Biochemist: The target is heme oxygenase from Granulibacter bethesdensis: MQDNLSITLKQQTYSYHDRLDRIVRKLLITLDGYRHFLTAQYCFHRDIVPLYQKKALLQLIPDLAERNRLPAIEADAAALGLTLPSMQSAIPTGAKDTSSALGWLYVAEGSKLGAAHIARQLERHGLHDTYGLQHLHLGRDGVSGGWLRFRSLLDHTAVEAEQCIRHAQQAFRRITRYLECPG

The starting design is a 93-residue minibinder: RLSAAQLRGLARLDPNDPRDVAVVRQMLAEHGDDPRYSSLIERLLESPGGKRIKRAILEQAIPALVALARGDRRPYEEFLRRAERDVAAAERQ

Structure prediction before any mutation:
Amino acid sequence: MQDNLSITLKQQTYSYHDRLDRIVRKLLITLDGYRHFLTAQYCFHRDIVPLYQKKALLQLIPDLAERNRLPAIEADAAALGLTLPSMQSAIPTGAKDTSSALGWLYVAEGSKLGAAHIARQLERHGLHDTYGLQHLHLGRDGVSGGWLRFRSLLDHTAVEAEQCIRHAQQAFRRITRYLECPG
Amino acid sequence: RLSAAQLRGLARLDPNDPRDVAVVRQMLAEHGDDPRYSSLIERLLESPGGKRIKRAILEQAIPALVALARGDRRPYEEFLRRAERDVAAAERQ
């Protein structure tokens, strides 16, 4: 029974998410912190972009193309005058099957929820859902609706839970490492 | 707009789980009509009134958001009025 996957993922990634949330809250206070956050988001999404091209995932997740935020991240980075690392510097995820890939996508979809809320305070600095914050507002159902749809998919897909959890933990460690790295 | 599965997922959110609270917070921000109520939601979540009061208010938020997603604004507006009174009372404590 797959009813418990989203619950188990929450439990097994709680400390990882808690640490990430504390870092992000501190960063999103200032424009310089947001520039750093945005660069880390680019590096993470650069690394996972091949997952959005896998035919097995496109069949499983009808809105997968819409979930690829890399173009919006690049547009936001340009709006803030950032110089981004090369796409050729991407680090493979190592995800070789659907269960592993869903672990990386879980982090990509879930980790933005808190960021969208905190980023509202950046509106004081002239950032909006159409300028500078575009990547945080993608999806026809909004961030929350997209998350609810993705969580429902996890609970109704035949997934090897251990593989999904392990790769979600790897994904959390990777984005956290990018956020803690000065450059 | 939300599917039946999305509505069931919304109704099952746990107000004691910080990550589910983040979903509720985001839903309120995305569906709030009045910027003043966005500030109220932040005050609610940071309120000194303790976990029990925050839980009770968030438990009311979930069905109000379900109703709002179905096009009925009345439970959402009543929730916001009640939440404003409760947060103001807690802040005076």
């Amino acid at each position: 029974m797959q009813d418990n996957l989203s619950i188990t993922l929450k439990q097994q990634t709680y400390s990882y998410h808690d640490r990430l949330d504390r870092i992000v809250r501190k960063l999103l206070i200032t424009l310089d912190g947001y520039r750093h956050f945005l660069t880390a988001q680019y590096c993470f999404h650069r690394d996972i972009v091949p997952l959005y091209q896998k035919k097995a995932l496109l069949q499983l997740i009808p809105d997968l193309a819409e979930r690829n935020r890399l173009p919006a991240i690049e547009a936001d980075a340009a709006a803030l005058g950032l110089t981004l690392p090369s796409m050729q510097s991407a680090i493979p995820t190592g995800a070789k099957d659907t269960s592993s890939a869903l672990g990386w996508l879980y982090v990509a979809e879930g980790s933005k929820l808190g960021a969208a809320h905190i980023a509202r305070q950046l509106e004081r600095h002239g950032l909006h859902d159409t300028y500078g914050l575009q990547h945080l507002h993608l999806g026809r159902d909004g961030v929350s609706g997209g998350w609810l749809r993705f969580r429902s998919l996890l609970d109704h897909t035949a997934v090897e839970a251990e593989q999904c959890i392990r790769h979600a933990q790897q994904a959390f460690r990777r984005i956290t490492r990018y956020l803690e790295c000065p450059g | 707009r939300l599917s039946a599965a999305q509505l069931r997922g919304l109704a099952r959110l746990d107000p004691n789980d910080p990550r589910d609270v983040a979903v509720v917070r985001q839903m309120l921000a995305e569906h709030g009509d009045d910027p003043r109520y966005s500030s109220l939601i932040e005050r609610l979540l940071e309120s000194p009134g303790g976990k029990r009061i925050k839980r009770a208010i968030l438990e009311q938020a979930i069905p109000a958001l379900v109703a709002l997603a179905r096009g009925d604004r009345r439970p959402y507006e009543e929730f916001l009025r009640r939440a404003e009174r409760d947060v103001a009372a807690a802040e005076r404590q």

Where does it sit?

Structural biologist: Mainly, its first two helices lie against the target around Lys10, Leu113 and the stretch from Asp141 to Arg151. All structures and binding changes here are computed, not measured.

Biochemist: Binder Asp20 forms salt bridges with target Lys10 and Arg151. Assume D20Y is introduced. Is binding predicted to drop?

Structural biologist: Yes, steeply. No reliable pose emerges, probably because bulky, neutral tyrosine cannot pair with those positive charges.

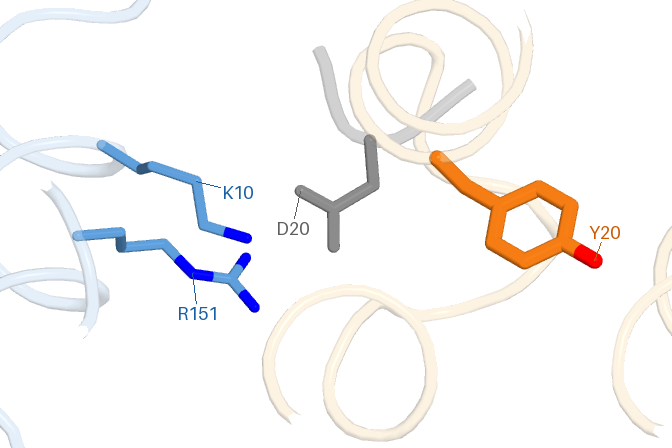
D20Y is overlaid on the earlier pose, with the old side chain gray, the new one orange, and target Lys10 and Arg151 blue. The close-ups each come from a single predicted structure, whose polar contacts are dashed; a bond that most other predictions lack is treated as absent in the text.

Biochemist: Binder Ser38, in helix 3, grazes target Arg120. Is S38D worse than the current lead?

Structural biologist: No, they're predicted to be comparable, so serine stays. Aspartate gains a salt bridge with Arg120, perhaps too exposed to water to matter.

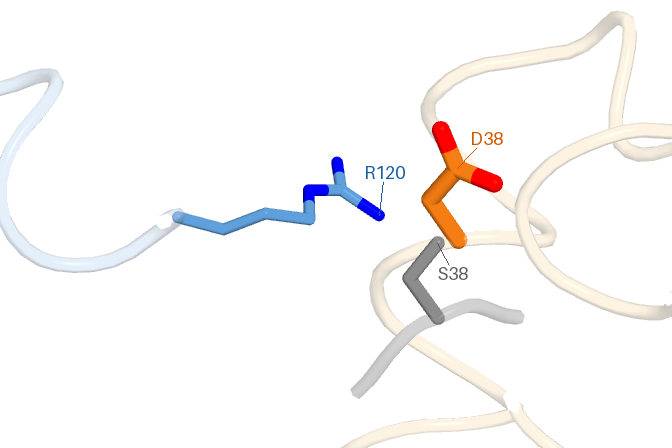
S38D is shown beside target Arg120.

Biochemist: Binder Gln6, in helix 1, hydrogen-bonds to target Asp141 and the Gly145 backbone, and rests against Leu148 and Arg149. Judge Q6E: does binding drop?

Structural biologist: No, predicted binding climbs, making this the current lead. Glutamate retains only the Arg149 contact, so contacts don't explain the gain, though its charge may suit that arginine.

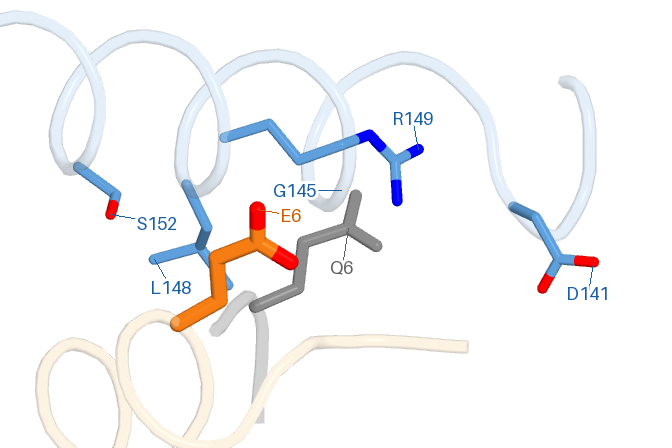
Q6E is shown with target Asp141, Gly145, Leu148 and Arg149.

Biochemist: In this lead, binder Asp20 still bridges target Lys10 and Arg151. Is D20Y positive, negative or null for affinity here?

Structural biologist: Strongly negative, by prediction. Again there is no dependable pose, suggesting Q6E cannot compensate for losing those bridges.

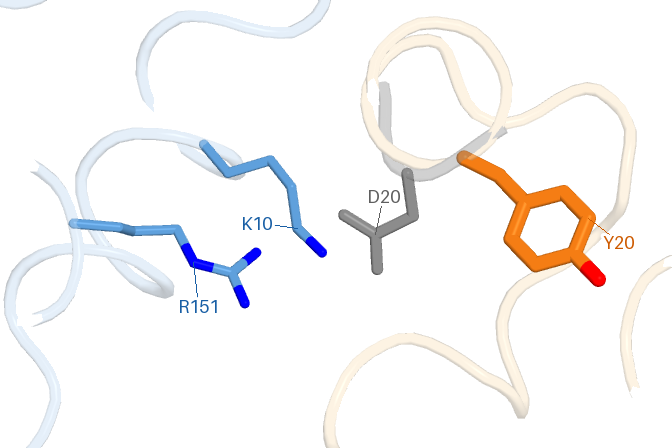
D20Y is overlaid on the earlier pose near target Lys10 and Arg151.

Biochemist: Binder Gln26, in helix 2, hydrogen-bonds to the target's Ala116 backbone and touches Val143 and Ser144. Does Q26L bind more tightly?

Structural biologist: No, modelled binding is weaker. Leucine meets target Leu113, Ala116, His117 and Val143, but the hydrogen bond goes, as does binder Glu30's bond to the target's Ser144 backbone. Hydrophobic contact apparently cannot replace them.

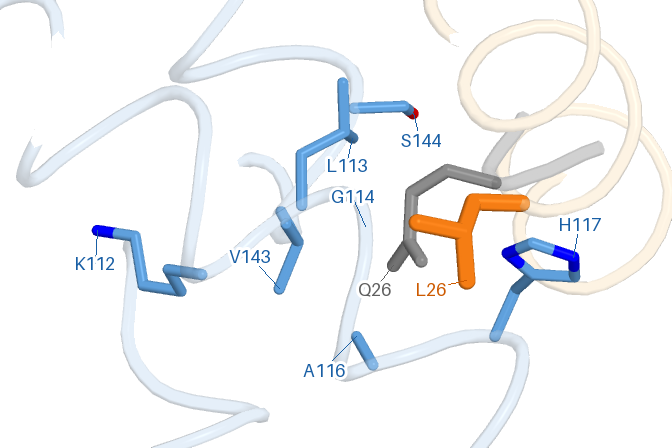
Q26L is shown with target Leu113, Ala116, His117, Val143 and Ser144.

Biochemist: Binder Ala5 lightly brushes target Ser152 and His156; binder Ala22, target Leu113; and binder Ala29, target Ala116, Arg120 and Arg140. Would I regret ordering A5P/A22Y/A29N?

Structural biologist: Probably; predicted binding gets far worse, with no trustworthy placement. Proline could disturb helix 1, or tyrosine crowd the interface, but the effects can't be separated.

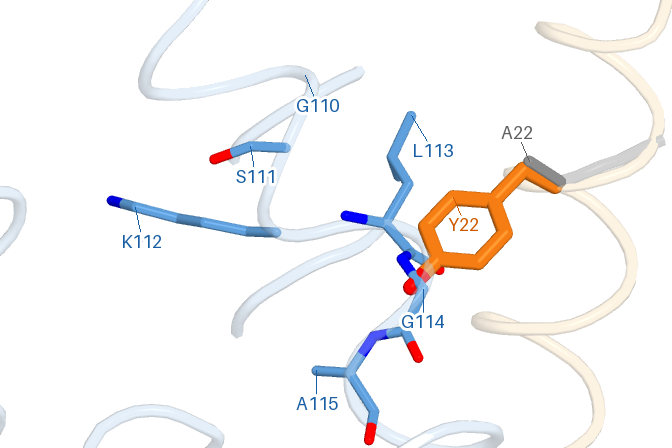
A22Y is overlaid on the earlier pose beside target Gly110 through Ala115.

Biochemist: Binder Leu45, in helix 3, has no consistent target contact. With L45Y, is binding predicted to drop?

Structural biologist: Yes, sharply, and the pose becomes uncertain. Contacts don't explain it; tyrosine might upset the binder's own packing.

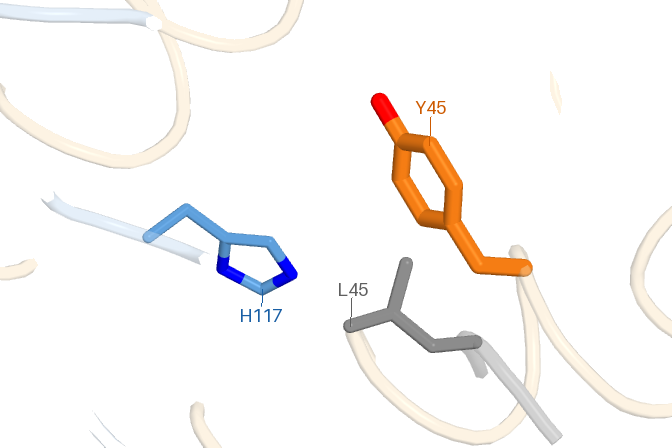
L45Y is shown with target His117.

Biochemist: Binder Tyr76, in helix 5, also lacks lasting target contact. Is Y76F worse at binding?

Structural biologist: No, it's predicted to be better, and joins Q6E in the current lead. Phenylalanine stays clear of the target too, so removing the hydroxyl may help indirectly, through the fold.

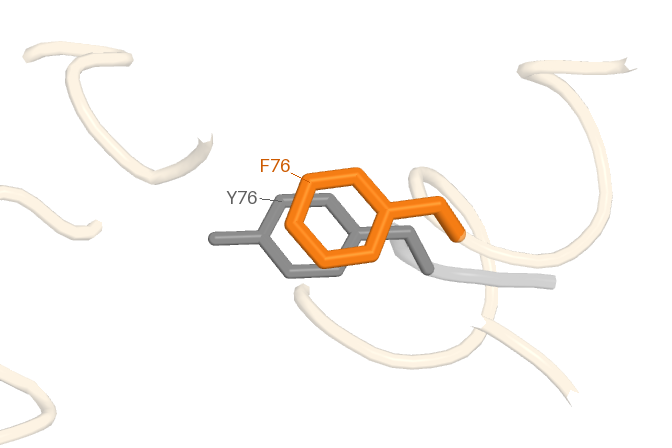
Y76F is shown with no target residue close enough to draw.

Biochemist: Back to binder Asp20, paired with target Lys10 and Arg151. Judge D20Q: does binding drop?

Structural biologist: Yes, computed binding plunges, leaving no credible pose. Polar glutamine fares like tyrosine, which suggests the negative charge matters, perhaps along with aspartate's short reach.

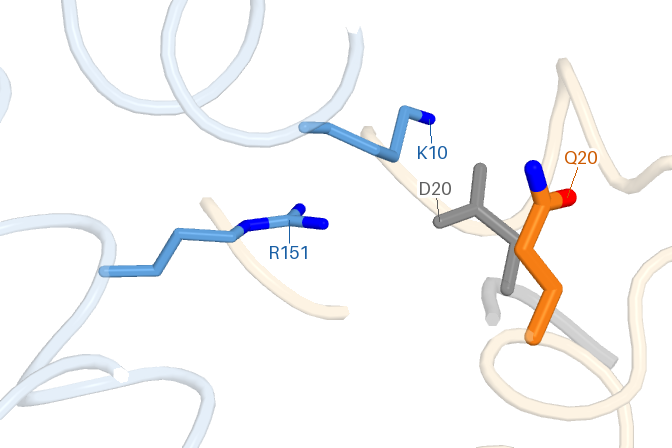
D20Q is overlaid on the earlier pose near target Lys10 and Arg151.

Biochemist: Binder Gly9's backbone hydrogen-bonds to target Arg151, while binder Arg25 and Met27 touch target His117 and Ser144, respectively. Rate G9A/R25I/M27L for affinity.

Structural biologist: Very negative, the prediction says, with no settled pose. Branched replacements may fit poorly where long, flexible side chains sit, but no single mutation can be blamed.

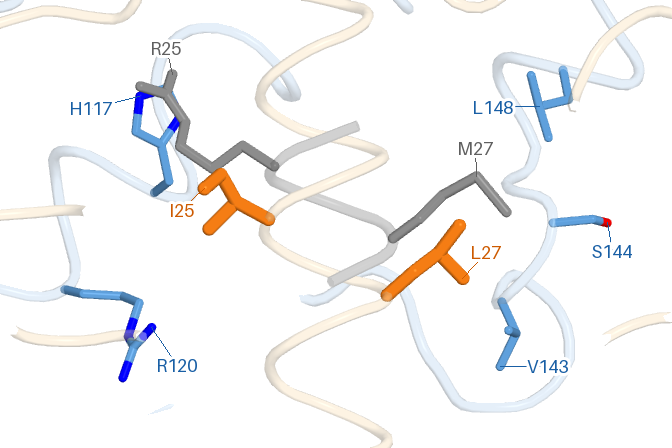
M27L and R25I are shown with target His117, Arg120, Val143, Ser144 and Leu148.

Biochemist: Binder Glu30 touches target Arg140 and Asp141, and hydrogen-bonds to the Val143 and Ser144 backbones and the Ser144 side chain. Binder Met27 touches that serine too, while Leu45 has no regular target partner. Does M27A/E30K/L45F bind more tightly?

Structural biologist: No, predicted binding is much weaker, and the pose shifts. Binder Ala27 meets target Val143 and binder Phe45 meets target His117, but binder Lys30 only skims target Arg140 and Gly142. Salt bridges appear elsewhere, while binder Arg19 loses target Lys10 and Thr13. Losing glutamate's hydrogen bonds plausibly contributes, though it isn't isolated.

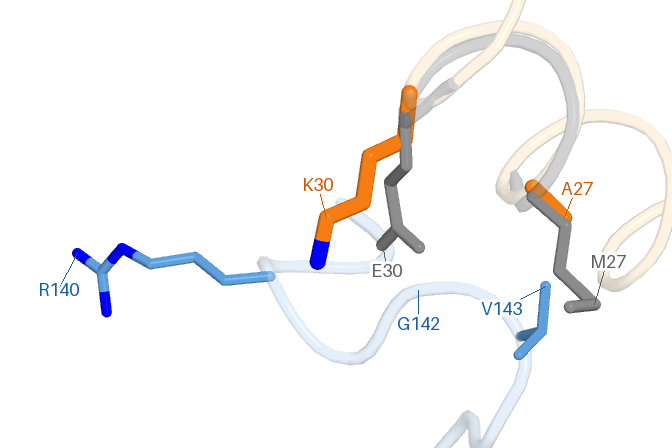
E30K and M27A are shown near target Arg140, Gly142 and Val143, with the old binder overlaid on the new pose.

Biochemist: Binder Gly9 has its backbone bond to target Arg151. Binder Arg19 lies against target Lys10 and His17 and hydrogen-bonds to Thr13, while binder Ser38 now lacks a stable contact. Would I regret ordering G9I/R19M/S38D?

Structural biologist: No, predicted binding improves, and all three enter the current lead. Isoleucine lies against target Leu148, Arg151 and Ser152. Methionine nestles among target Lys10, His17, Tyr106, Leu113 and Trp147, while aspartate just grazes Arg120. Binder Leu2 and Glu6 replace Leu10 against target Leu148, and binder Arg25 leaves target His117. Since S38D alone is neutral in the starting design, the added nonpolar packing seems the likelier cause, though neither hydrophobic mutation can take sole credit.

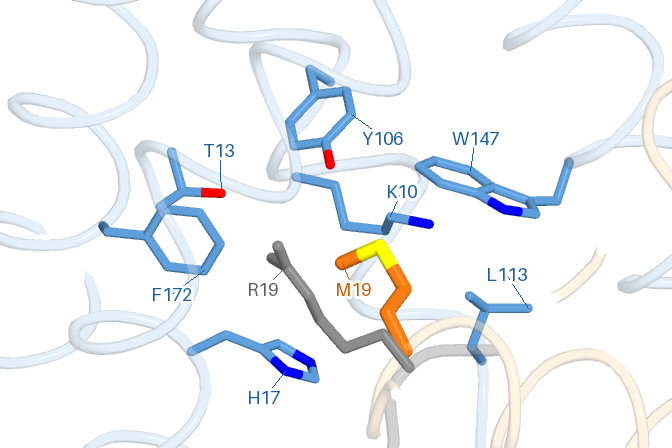
R19M is shown with target Lys10, His17, Tyr106, Leu113 and Trp147.

Biochemist: Binder Gln26 now hydrogen-bonds to the target's Ala115 and Ala116 backbones, still touching Val143 and Ser144. Assuming Q26H, is binding predicted to drop?

Structural biologist: Yes, greatly, with no convincing pose. Histidine can form hydrogen bonds, but its rigid ring probably cannot reproduce the geometry of glutamine's amide.

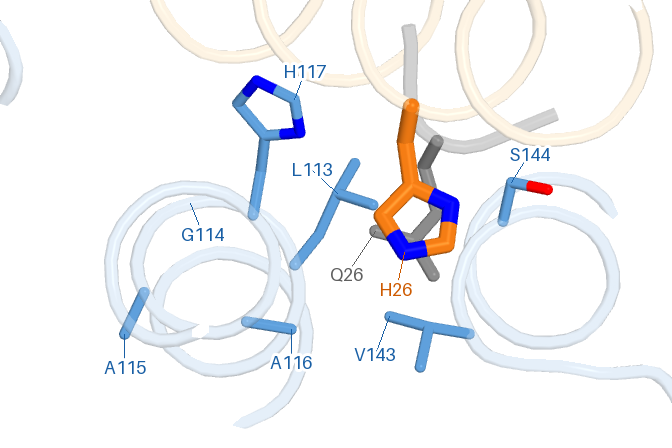
Q26H is shown with target Ala115, Ala116, Val143 and Ser144.

Biochemist: Binder Ala29 just reaches target Ala116. Is A29V worse than the current lead?

Structural biologist: No, they're comparable in the predictions, so alanine stays. Valine sits against Ala116, and binder Glu42 gains a salt bridge with target Arg120, but these seemingly peripheral contacts add little.

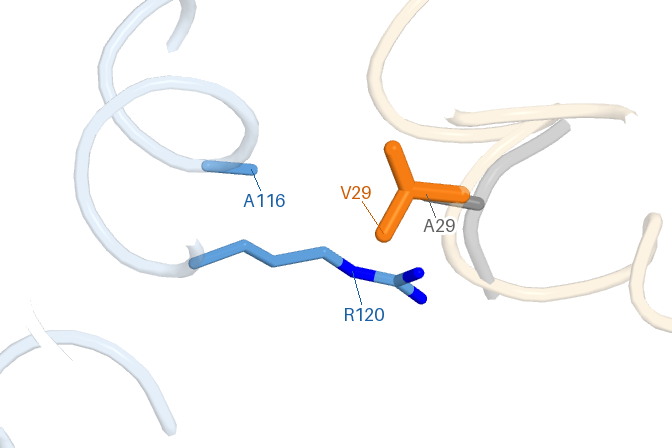
A29V is shown with target Ala116 and Arg120.

Biochemist: Binder Glu30 rests on target Gly142 and hydrogen-bonds to Val143 and Ser144. Judge E30Y: does binding drop?

Structural biologist: Yes, modelled binding falls heavily, and the binder can't be placed reliably. Tyrosine presumably cannot mimic a carboxylate accepting hydrogen bonds at the start of that target helix.

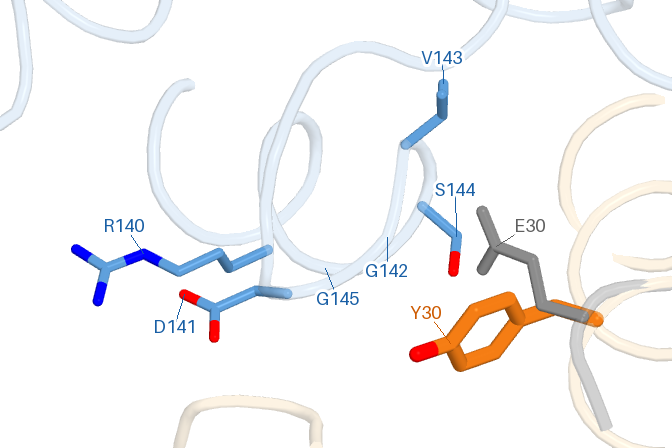
E30Y is overlaid on the earlier pose beside target Arg140 through Gly145.

Biochemist: Binder Glu6 lies against target Leu148 and Arg149. Rate E6R: positive, negative or null?

Structural biologist: Predicted to be strongly negative, without a dependable pose. Repulsion from Arg149 would fit the order here: glutamate, then glutamine, then arginine.

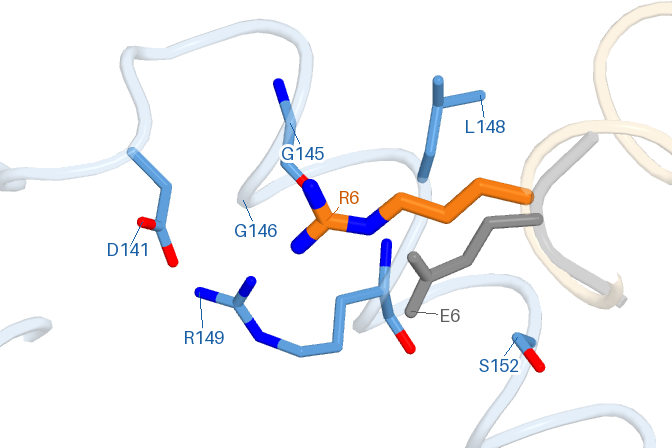
E6R is overlaid on the earlier pose near target Asp141, Leu148 and Arg149.

Biochemist: Which design is best overall?

Structural biologist: Q6E/G9I/R19M/S38D/Y76F, which has a confidently modelled interface and is predicted to bind far better than the start: RLSAAELRILARLDPNDPMDVAVVRQMLAEHGDDPRYDSLIERLLESPGGKRIKRAILEQAIPALVALARGDRRPFEEFLRRAERDVAAAERQ

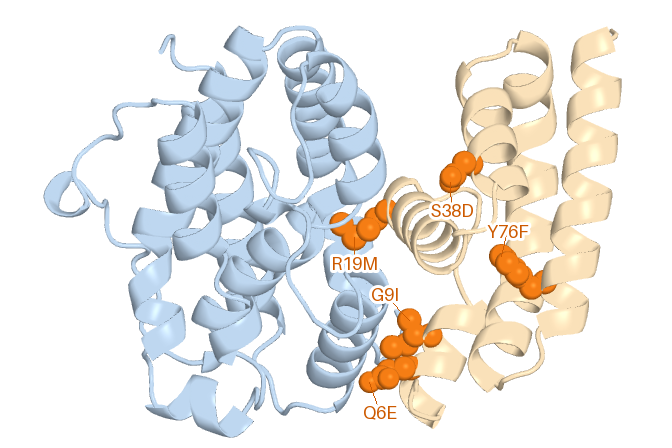
The final complex shows the target in pale blue and the binder in pale orange, with mutated side chains as orange spheres.

Biochemist: What does this target want from a binder?

Structural biologist: The predictions favor three polar anchors on binder helix 2: Asp20 for target Lys10 and Arg151, Gln26 for the target's Ala115 and Ala116 backbones, and Glu30 for target Val143 and Ser144. They also favor glutamate at binder position 6, beside target Arg149, and phenylalanine at binder position 76, away from the interface. Nonpolar binder Ile9 and Met19, assessed only together, appear to suit the surfaces around target Leu148 and Trp147.

They disfavor neutral or aromatic replacements for the acidic anchors, leucine or histidine at binder position 26, arginine at 6 and tyrosine at 45. Extra contacts from binder positions 29 and 38 bring no predicted gain on their own, so the favored approach is to add nonpolar packing while keeping the anchors intact.